Researcher: The surface covered here belongs to RelE, an addiction module toxin from Bacillota, and combines helices with neighbouring strands. The binder is a nanobody.

Target sequence: MNKITFESYKRKNGHDEFIEWIQKLPKKDSAKLLRIIKETEVNGMLVAQRLKWVKKIDTNLYELRSKVGSNIQRAIYFHVVNGRYVITHGFTKKNAKTPLHEIEHAKEIRKEWYNHEN

Starting nanobody: QVQLQESGGGLVQAGGSLRLSCAASGQTSSLFAMGWFRQAPGKEREFVALIYLIVPETYYADSVQGRFTISRDNAETTVYLQMNSLKPEDTAVYYCAASSTLSLYREESYDYWGQGTQVTVSS

Predicted complex (target, then binder):
């Protein structure tokens, strides 16, 4: 099994939207999401899919999924190359499906990331 | 900016224990994770352990799992590496590292580094 790794997107101005968001969550929610990210890295995407930790939401866009009681957290990520994945941002889910503006925001970040690759 | 200062290195017999400390100073409120890396002579620097500063989640390299424990103090800007059951293979310069982003096992994810402290394990 190829090792996979997650990173979060850091803008040129130093802001990392995912980090800023996760630091404001209740500690149990932050801990759970970080644990799911780590377990996904260790166990791989097939296991993560079976355990419903991840779900595809659009072309090369996926979400990491965690829940603590009634608190539902999502982090959107995309695949770059080999085992490397980039988290665009996180949000607290209020509706049954991911809002379109979150998907569009993730696509904007993905485009920015590819522009910075060079 | 953040400065990191390691301490606690030294010479110890195989099977012994040693505790490393890393004190962070400066703009530490932006830190998300702290960890330890090590570099043995002639080898690349390798991940040892990390701890997130917002929650008490810790992670270890396979080679040290069950023997090493990373922890932090009340101030949450000083981390420790308790190293038990030390082996000659643990001989290395140990570096403290800190990051303001999602930290992985890769050294490229860490923004700040200490100067290192030597740990030597004699047989």
């Amino acid at each position: 099994m190829n090792k996979i790794t997650f990173e979060s997107y850091k803008r040129k101005n130093g802001h990392d939207e995912f980090i800023e968001w996760i630091q404001k969550l209740p500690k149990k929610d932050s801990a759970k999401l970080l644990r799911i990210i780590k377990e996904t890295e260790v166990n791989g995407m097939l296991v993560a899919q079976r355990l419903k930790w991840v779900k595809k939401i659009d072309t090369n866009l996926y979400e990491l999924r965690s829940k603590v009681g009634s608190n539902i957290q999502r982090a959107i990520y995309f695949h770059v190359v080999n085992g490397r994945y980039v988290i665009t941002h996180g949000f607290t889910k209020k509706n049954a499906k991911t809002p379109l503006h979150e998907i569009e925001h993730a696509k904007e970040i993905r485009k920015e990331w590819y522009n910075h690759e060079n | 900016q953040v400065q990191l200062q390691e301490s606690g290195g030294g010479l110890v017999q195989a099977g012994g224990s040693l505790r490393l400390s890393c004190a962070a100073s400066g703009q530490t409120s932006s830190l998300f994770a702290m960890g330890w890396f090590r570099q043995a002579p002639g080898k690349e620097r390798e991940f040892v352990a990390l701890i997130y500063l917002i929650v008490p989640e810790t992670y270890y390299a396979d080679s040290v799992q069950g023997r090493f424990t990373i922890s932090r103090d009340n101030a949450e800007t000083t981390v420790y590496l308790q190293m038990n059951s030390l082996k000659p293979e643990d001989t290395a310069v140990y570096y403290c590292a800190a990051s303001s982003t999602l930290s992985l096992y890769r050294e490229e994810s860490y923004d700040y580094w200490g100067q290192g402290t030597q740990v030597t394990v004699s047989s």

What sits where?

Modeller: Numbering each chain sequentially, the binder's Phe32 in CDR1 lies against the target's helical Ile19, Ile22, Gln23 and Leu34. CDR2 covers the target's Ala31, Arg35 and Lys38, while CDR3 reaches the strand carrying its Phe6, Glu7 and Ser8. All structures and binding changes here come from computation, not measurement.

Researcher: The starting sequence is our working design, and every mutation is in the binder. Changing Ser99 to Ile leaves binding about equal: true or false?

Modeller: False; the mutant is predicted to bind worse. Neither side chain at this CDR3 position keeps contact with the target. Elsewhere, the binder's Leu102 gains a backbone hydrogen bond to target Ser8 but leaves target Phe6, and CDR2 loses some helix contact. The effect seems indirect.

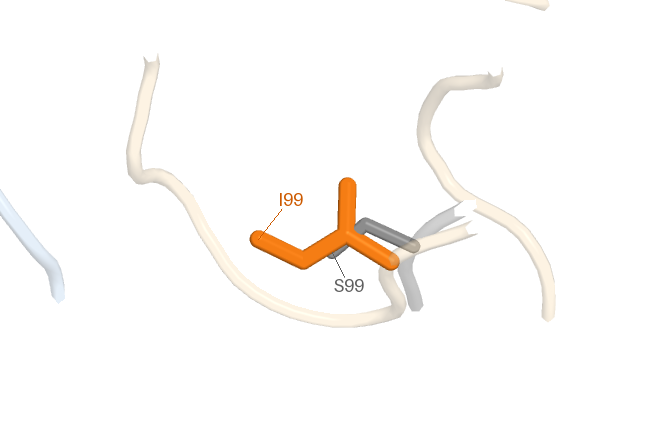
Ser99 to Ile, with no target residue near enough to draw; close-ups show the old side chain gray, the new one orange and target residues blue. Here and below, any dashes link polar atoms that lie close in one sampled model; the description keeps to bonds found in a majority of the models.

Researcher: Imagine changing only Phe32 to Tyr. How does affinity compare?

Modeller: Predicted affinity is lower. Tyr32 hydrogen-bonds to the target's Asp16 and keeps Ile19, but gives up Ile22, Gln23 and Leu34. The binder shifts, breaking its Glu57 salt bridge to target Arg35. The hydroxyl probably draws the ring away from a largely nonpolar patch.

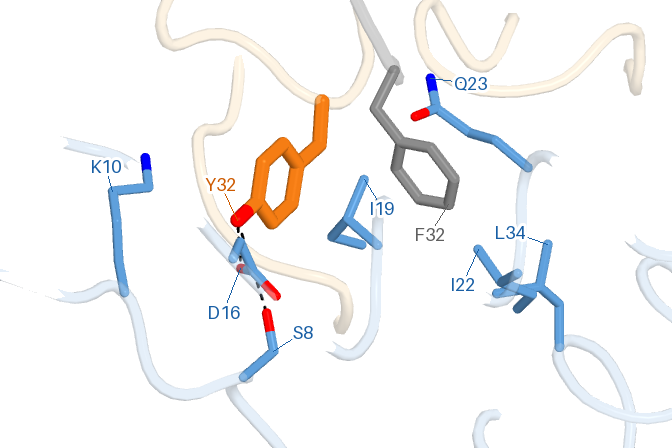
Phe32 to Tyr, with target Asp16, Ile19, Ile22, Gln23 and Leu34.

Researcher: Classify Ser29 to Phe, Tyr52 to Pro and Tyr105 to Trp together: is binding increased, decreased or unchanged?

Modeller: Greatly decreased, in the prediction. Originally, Ser29 in CDR1 has no lasting contact, Tyr52 in CDR2 touches target Leu34, and Tyr105 in CDR3 meets target Lys3 and Lys38. The mutant cannot be placed reliably, and no single mutation can be blamed.

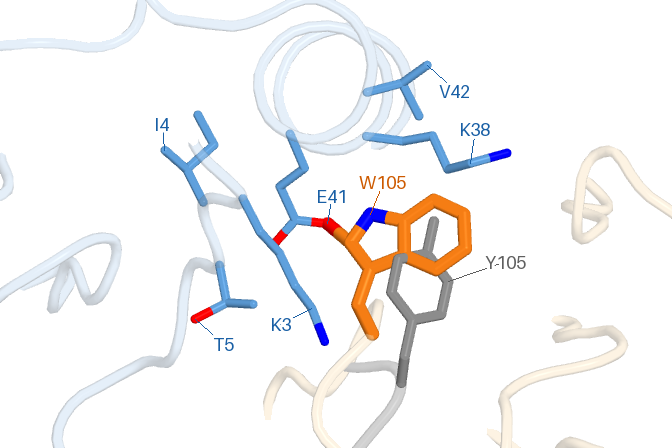
Tyr105 to Trp, with target Lys3, Thr5, Lys38 and Glu41.

Researcher: Does combining Val55 to Tyr, Glu57 to Tyr and Leu102 to Asn gain or lose affinity?

Modeller: It is predicted to lose a great deal. Val55 normally touches target Lys27 and Ala31, Glu57 pairs with target Arg35, and Leu102 rests against target Phe6 and Phe18. Adding bulk, removing a charge and making a nonpolar contact polar could each hurt, but the mutant has no dependable placement to inspect.

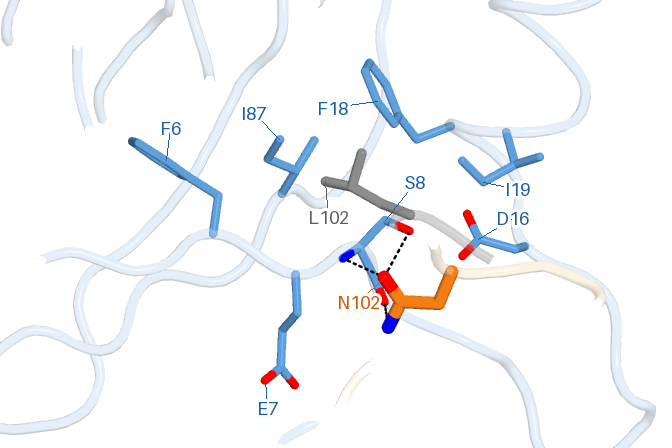
Leu102 to Asn, with target Phe6, Glu7, Ser8 and Phe18.

Researcher: True or false: Leu102 to Tyr changes binding very little.

Modeller: False; predicted binding improves. Tyr102 keeps the target's Phe6 and Phe18, drops Glu7, and reaches Leu34, Ile37 and Glu41. It hydrogen-bonds to Glu41 and, through a backbone contact, to Ser8. A ring with a polar tip seems suited to spanning the nonpolar surface between strand and helix and meeting the acid beyond. This becomes the working design.

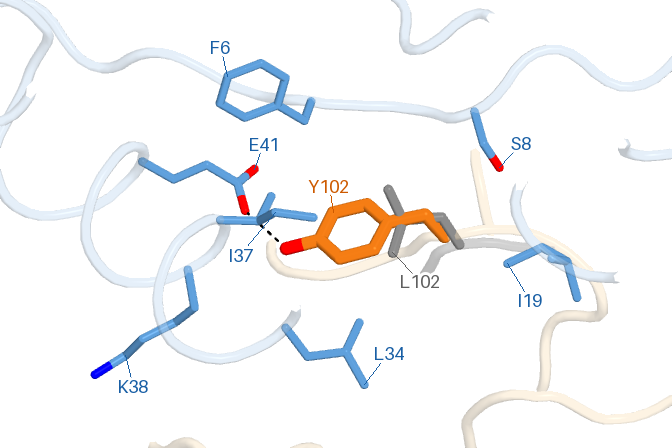
Leu102 to Tyr, with target Phe6, Ser8, Leu34, Ile37 and Glu41.

Researcher: Suppose we introduce Val55 to Phe. What happens to binding?

Modeller: It is expected to fall sharply. Position 55 trades the target's Lys27 and Ala31 for Leu34, while the binder's Phe32, Tyr52 and Glu57 lose target Ile22, Leu34 and Ala31, respectively. The ring may be too bulky to sit against the helix without displacing its neighbours.

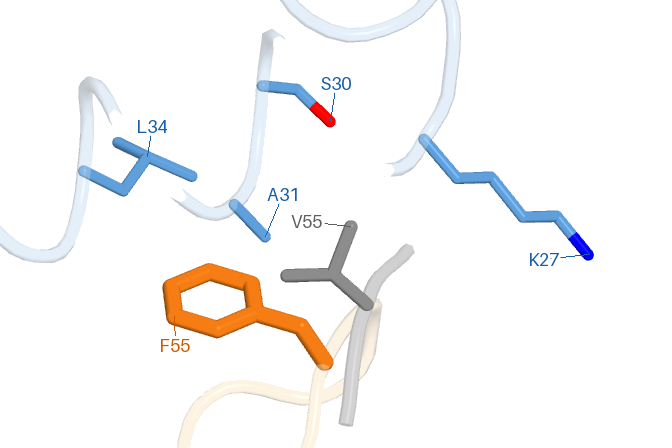
Val55 to Phe, with target Lys27, Ser30, Ala31 and Leu34.

Researcher: A mutant with Leu31 to Phe, Ile54 to Val and Arg106 to Gly binds about as well as the working design. True or false?

Modeller: False; it is modelled as binding far worse. Position 31 loses a faint touch on target Gln23, and the shorter Val54 keeps Gln23 but loses target Ile22. Gly106 gives up arginine's salt bridge to target Glu7, along with its contact with the like-charged target Arg84. The lost bridge may matter, but it is not isolated.

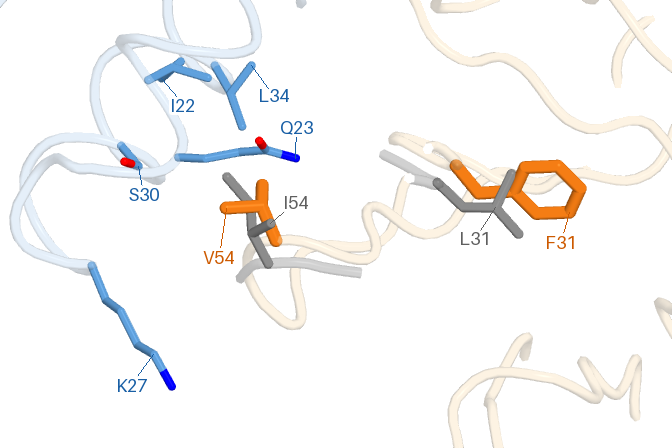
Ile54 to Val and Leu31 to Phe, with target Ile22, Gln23 and Leu34.

Researcher: Picture the working design with just Tyr105 to Lys. How does affinity compare?

Modeller: It comes out lower in the prediction. Tyr105 lies against target Lys3, whereas Lys105 finds no stable partner, and the binder's Tyr102 loses its packing against target Glu41. A positive charge is plausibly a poor replacement for a ring beside a lysine.

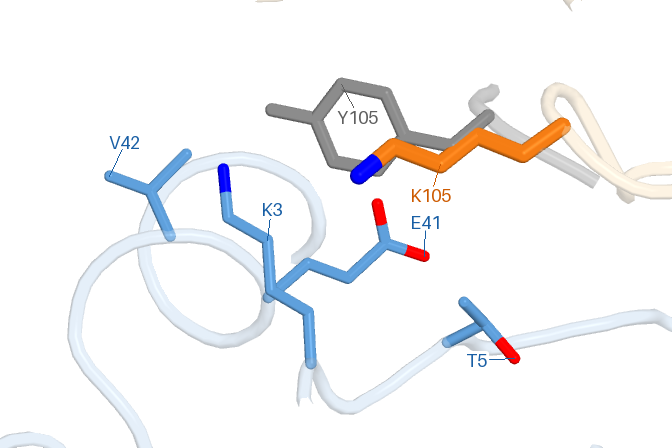
Tyr105 to Lys, with target Lys3, Thr5 and Glu41.

Researcher: How would you classify the effect of Ser109 to Leu on binding?

Modeller: As a predicted increase. Ser109 in CDR3 only grazes target Glu7, while Leu109 settles against it. Even a charged side chain has a nonpolar stem, which leucine is probably long enough to cover. Leu109 joins Tyr102 in the working design.

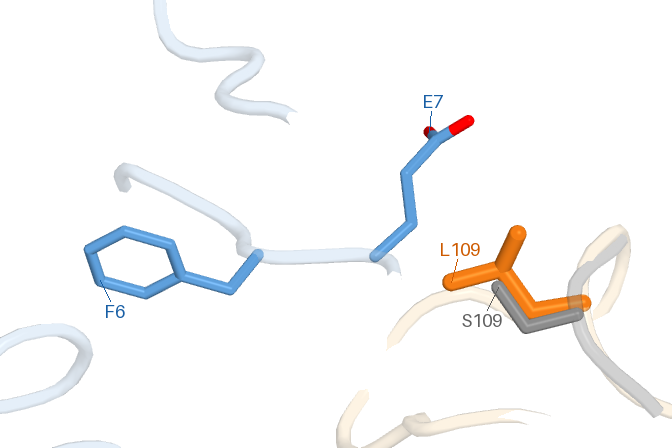
Ser109 to Leu, with target Phe6 and Glu7.

Researcher: Does Asp111 to His gain or lose affinity?

Modeller: Neither; predicted affinity is roughly conserved. Asp111 in CDR3 only brushes target Lys10, and His111 has no persistent contact, so there seems little to lose. The binder's Glu57 gains a salt bridge to target Lys38 without a clear benefit. We keep Asp111.

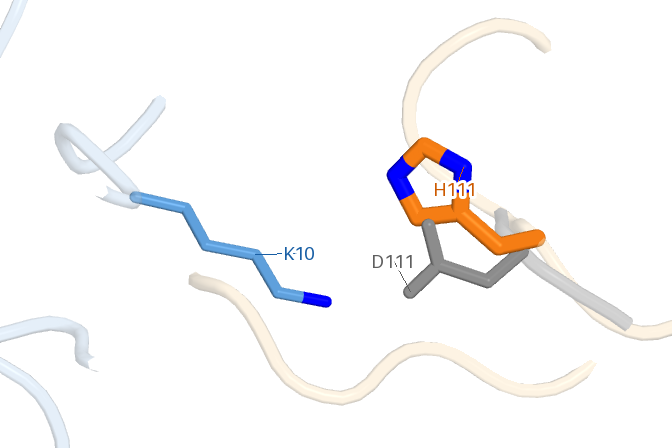
Asp111 to His, with target Lys10.

Researcher: Val55 to Ile makes little difference to binding. True or false?

Modeller: False; predicted binding deteriorates. Ile55 keeps the target's Ala31 and swaps Lys27 for Ser30 and Leu34. The binder's Asp111 gains a salt bridge to target Lys10, but its Phe32 loses target Ile22. Extra bulk may fit poorly in this version of CDR2, though the contacts don't settle it.

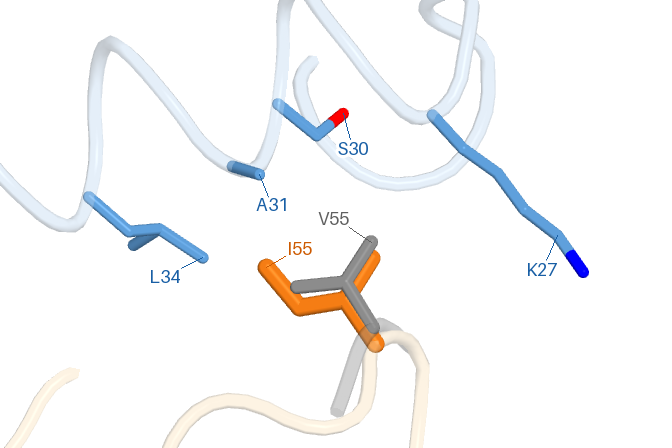
Val55 to Ile, with target Lys27, Ser30, Ala31 and Leu34.

Researcher: What happens to binding if we introduce Tyr52 to His?

Modeller: The prediction is a decrease. Histidine still touches target Leu34, but the binder's Phe32, Val55 and Glu57 lose target Ile22, Lys27 and Ala31, respectively. New polar contacts with target Ser8 and Lys10 apparently don't compensate. Position 52 may influence how its neighbours meet the helices.

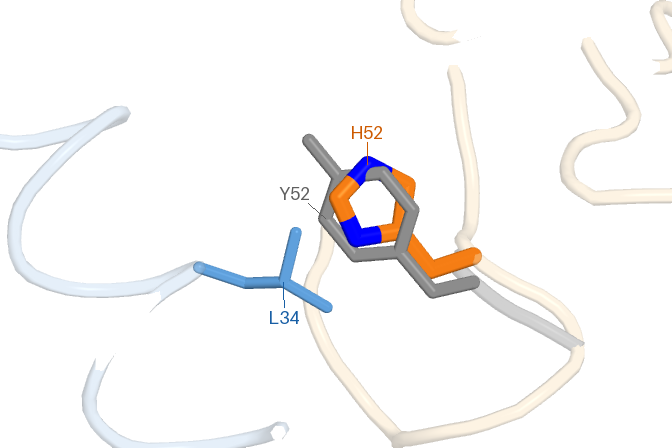
Tyr52 to His, with target Leu34.

Researcher: Tyr52 to Pro, Ile54 to Lys and Val55 to Ile together leave binding about equal. True or false?

Modeller: False; this mutant is predicted to bind better. Pro52 and Lys54 only skim target Leu34 and Gln23, respectively, while Ile55 now spans the target's Ile22, Ser30, Ala31 and Leu34. The binder's Pro56 reaches target Ala31, its Glu57 pairs with target Lys38, and its Tyr102 bonds backbone to backbone with target Ser8. Some packing is lost, including binder Phe32 against target Ile22. Since Ile55 alone fares worse, the neighbouring mutations may reshape the loop to accommodate it. All three enter the working design.

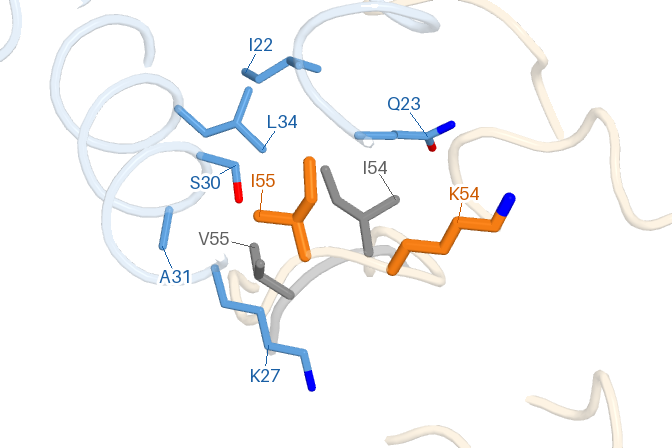
Val55 to Ile and Ile54 to Lys, with target Ile22, Gln23, Ser30, Ala31 and Leu34.

Researcher: Imagine Tyr105 to Thr, Arg106 to Pro and Leu109 to Ile together. How does affinity compare?

Modeller: Expected affinity is far lower. In the working design, Tyr105 hydrogen-bonds to target Lys3 and touches target Thr5, while Arg106 and Leu109 both engage target Glu7. The mutant has no trustworthy binding position. Shorter side chains and a proline might undo this stretch of CDR3, but their effects cannot be separated.

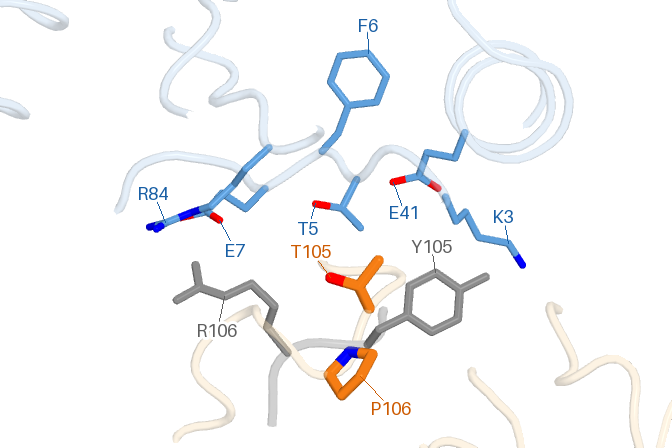
Tyr105 to Thr and Arg106 to Pro, overlaid on the earlier design's pose, with target Lys3, Thr5, Glu7 and Arg84.

Researcher: With Phe32 to Leu, is binding increased, decreased or unchanged?

Modeller: Sharply decreased, by prediction. Phe32 bridges the target's Ile19 and Leu34, and with leucine the binder has no reliable placement. Given the tyrosine result, this spot seems to need both a ring's reach and a nonpolar tip.

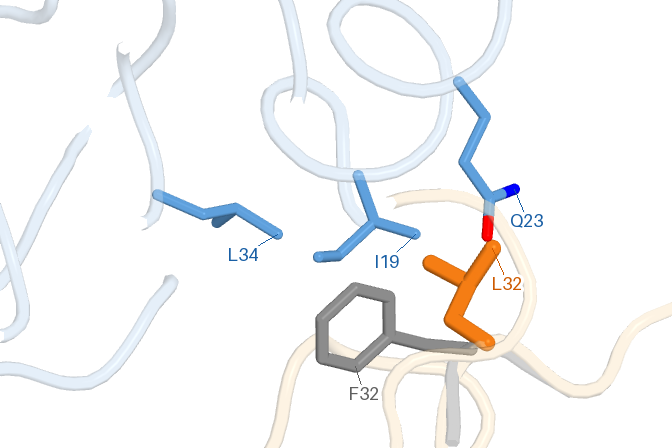
Phe32 to Leu, overlaid on the earlier design's pose, with target Ile19, Gln23 and Leu34.

Researcher: Do Ile55 to Val, Glu57 to Asp and Tyr102 to Leu together gain or lose affinity?

Modeller: They bring a large predicted loss. Val55 lets go of target Ile22 and Ala31. Asp57 keeps the salt bridge to target Arg35 but not Lys38. Leu102 stays by target Phe6 and Ser8 but loses Leu34, Ile37 and Glu41. Each shorter side chain reaches less helix, although only position 102 has been compared alone, in an earlier background.

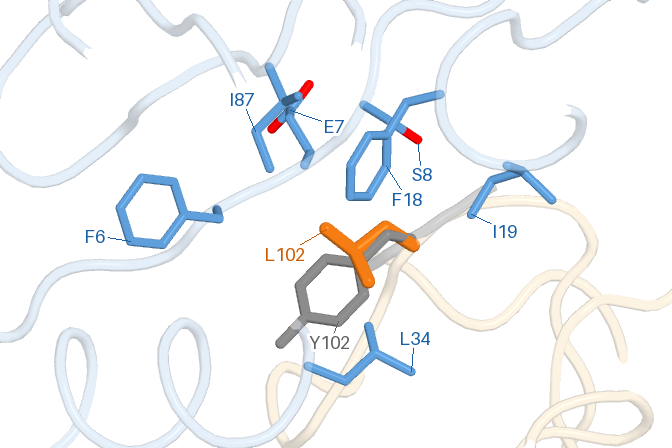
Tyr102 to Leu, with target Phe6, Glu7, Ser8 and Leu34.

Researcher: Which design is best overall?

Modeller: The one carrying Tyr52 to Pro, Ile54 to Lys, Val55 to Ile, Leu102 to Tyr and Ser109 to Leu. It is predicted to bind far better than the start, with a confidently modelled interface.

Final nanobody: QVQLQESGGGLVQAGGSLRLSCAASGQTSSLFAMGWFRQAPGKEREFVALIPLKIPETYYADSVQGRFTISRDNAETTVYLQMNSLKPEDTAVYYCAASSTYSLYREELYDYWGQGTQVTVSS

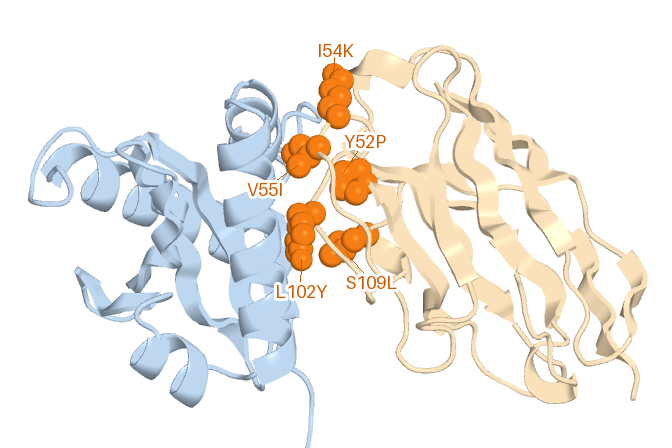
The final complex, with the target pale blue, the binder pale orange and side chains that differ from the start as orange spheres.

Researcher: So what does this target want?

Modeller: The predictions favor nonpolar cover around the target's Leu34, with polar partners nearby. On the binder, that means phenylalanine at 32 against target Ile19 and Leu34, and tyrosine at 102 linking target Phe6 and Ser8 to Ile37 and Glu41. Isoleucine at 55 is favored in company with Pro52 and Lys54, but not alone.

Around that core, they favor leucine at 109 against target Glu7 and tyrosine at 105 beside target Lys3. Binder Glu57 and Arg106 supply complementary charges for the target's Arg35 and Lys38, and for its Glu7, respectively, though neither is tested alone. Position 111 tolerates histidine.

The changes to avoid, on these predictions, are tyrosine or leucine at 32, histidine at 52, a bulky ring at 55, isoleucine at 99, lysine at 105, and shortening the side chains at 55, 57 and 102 together.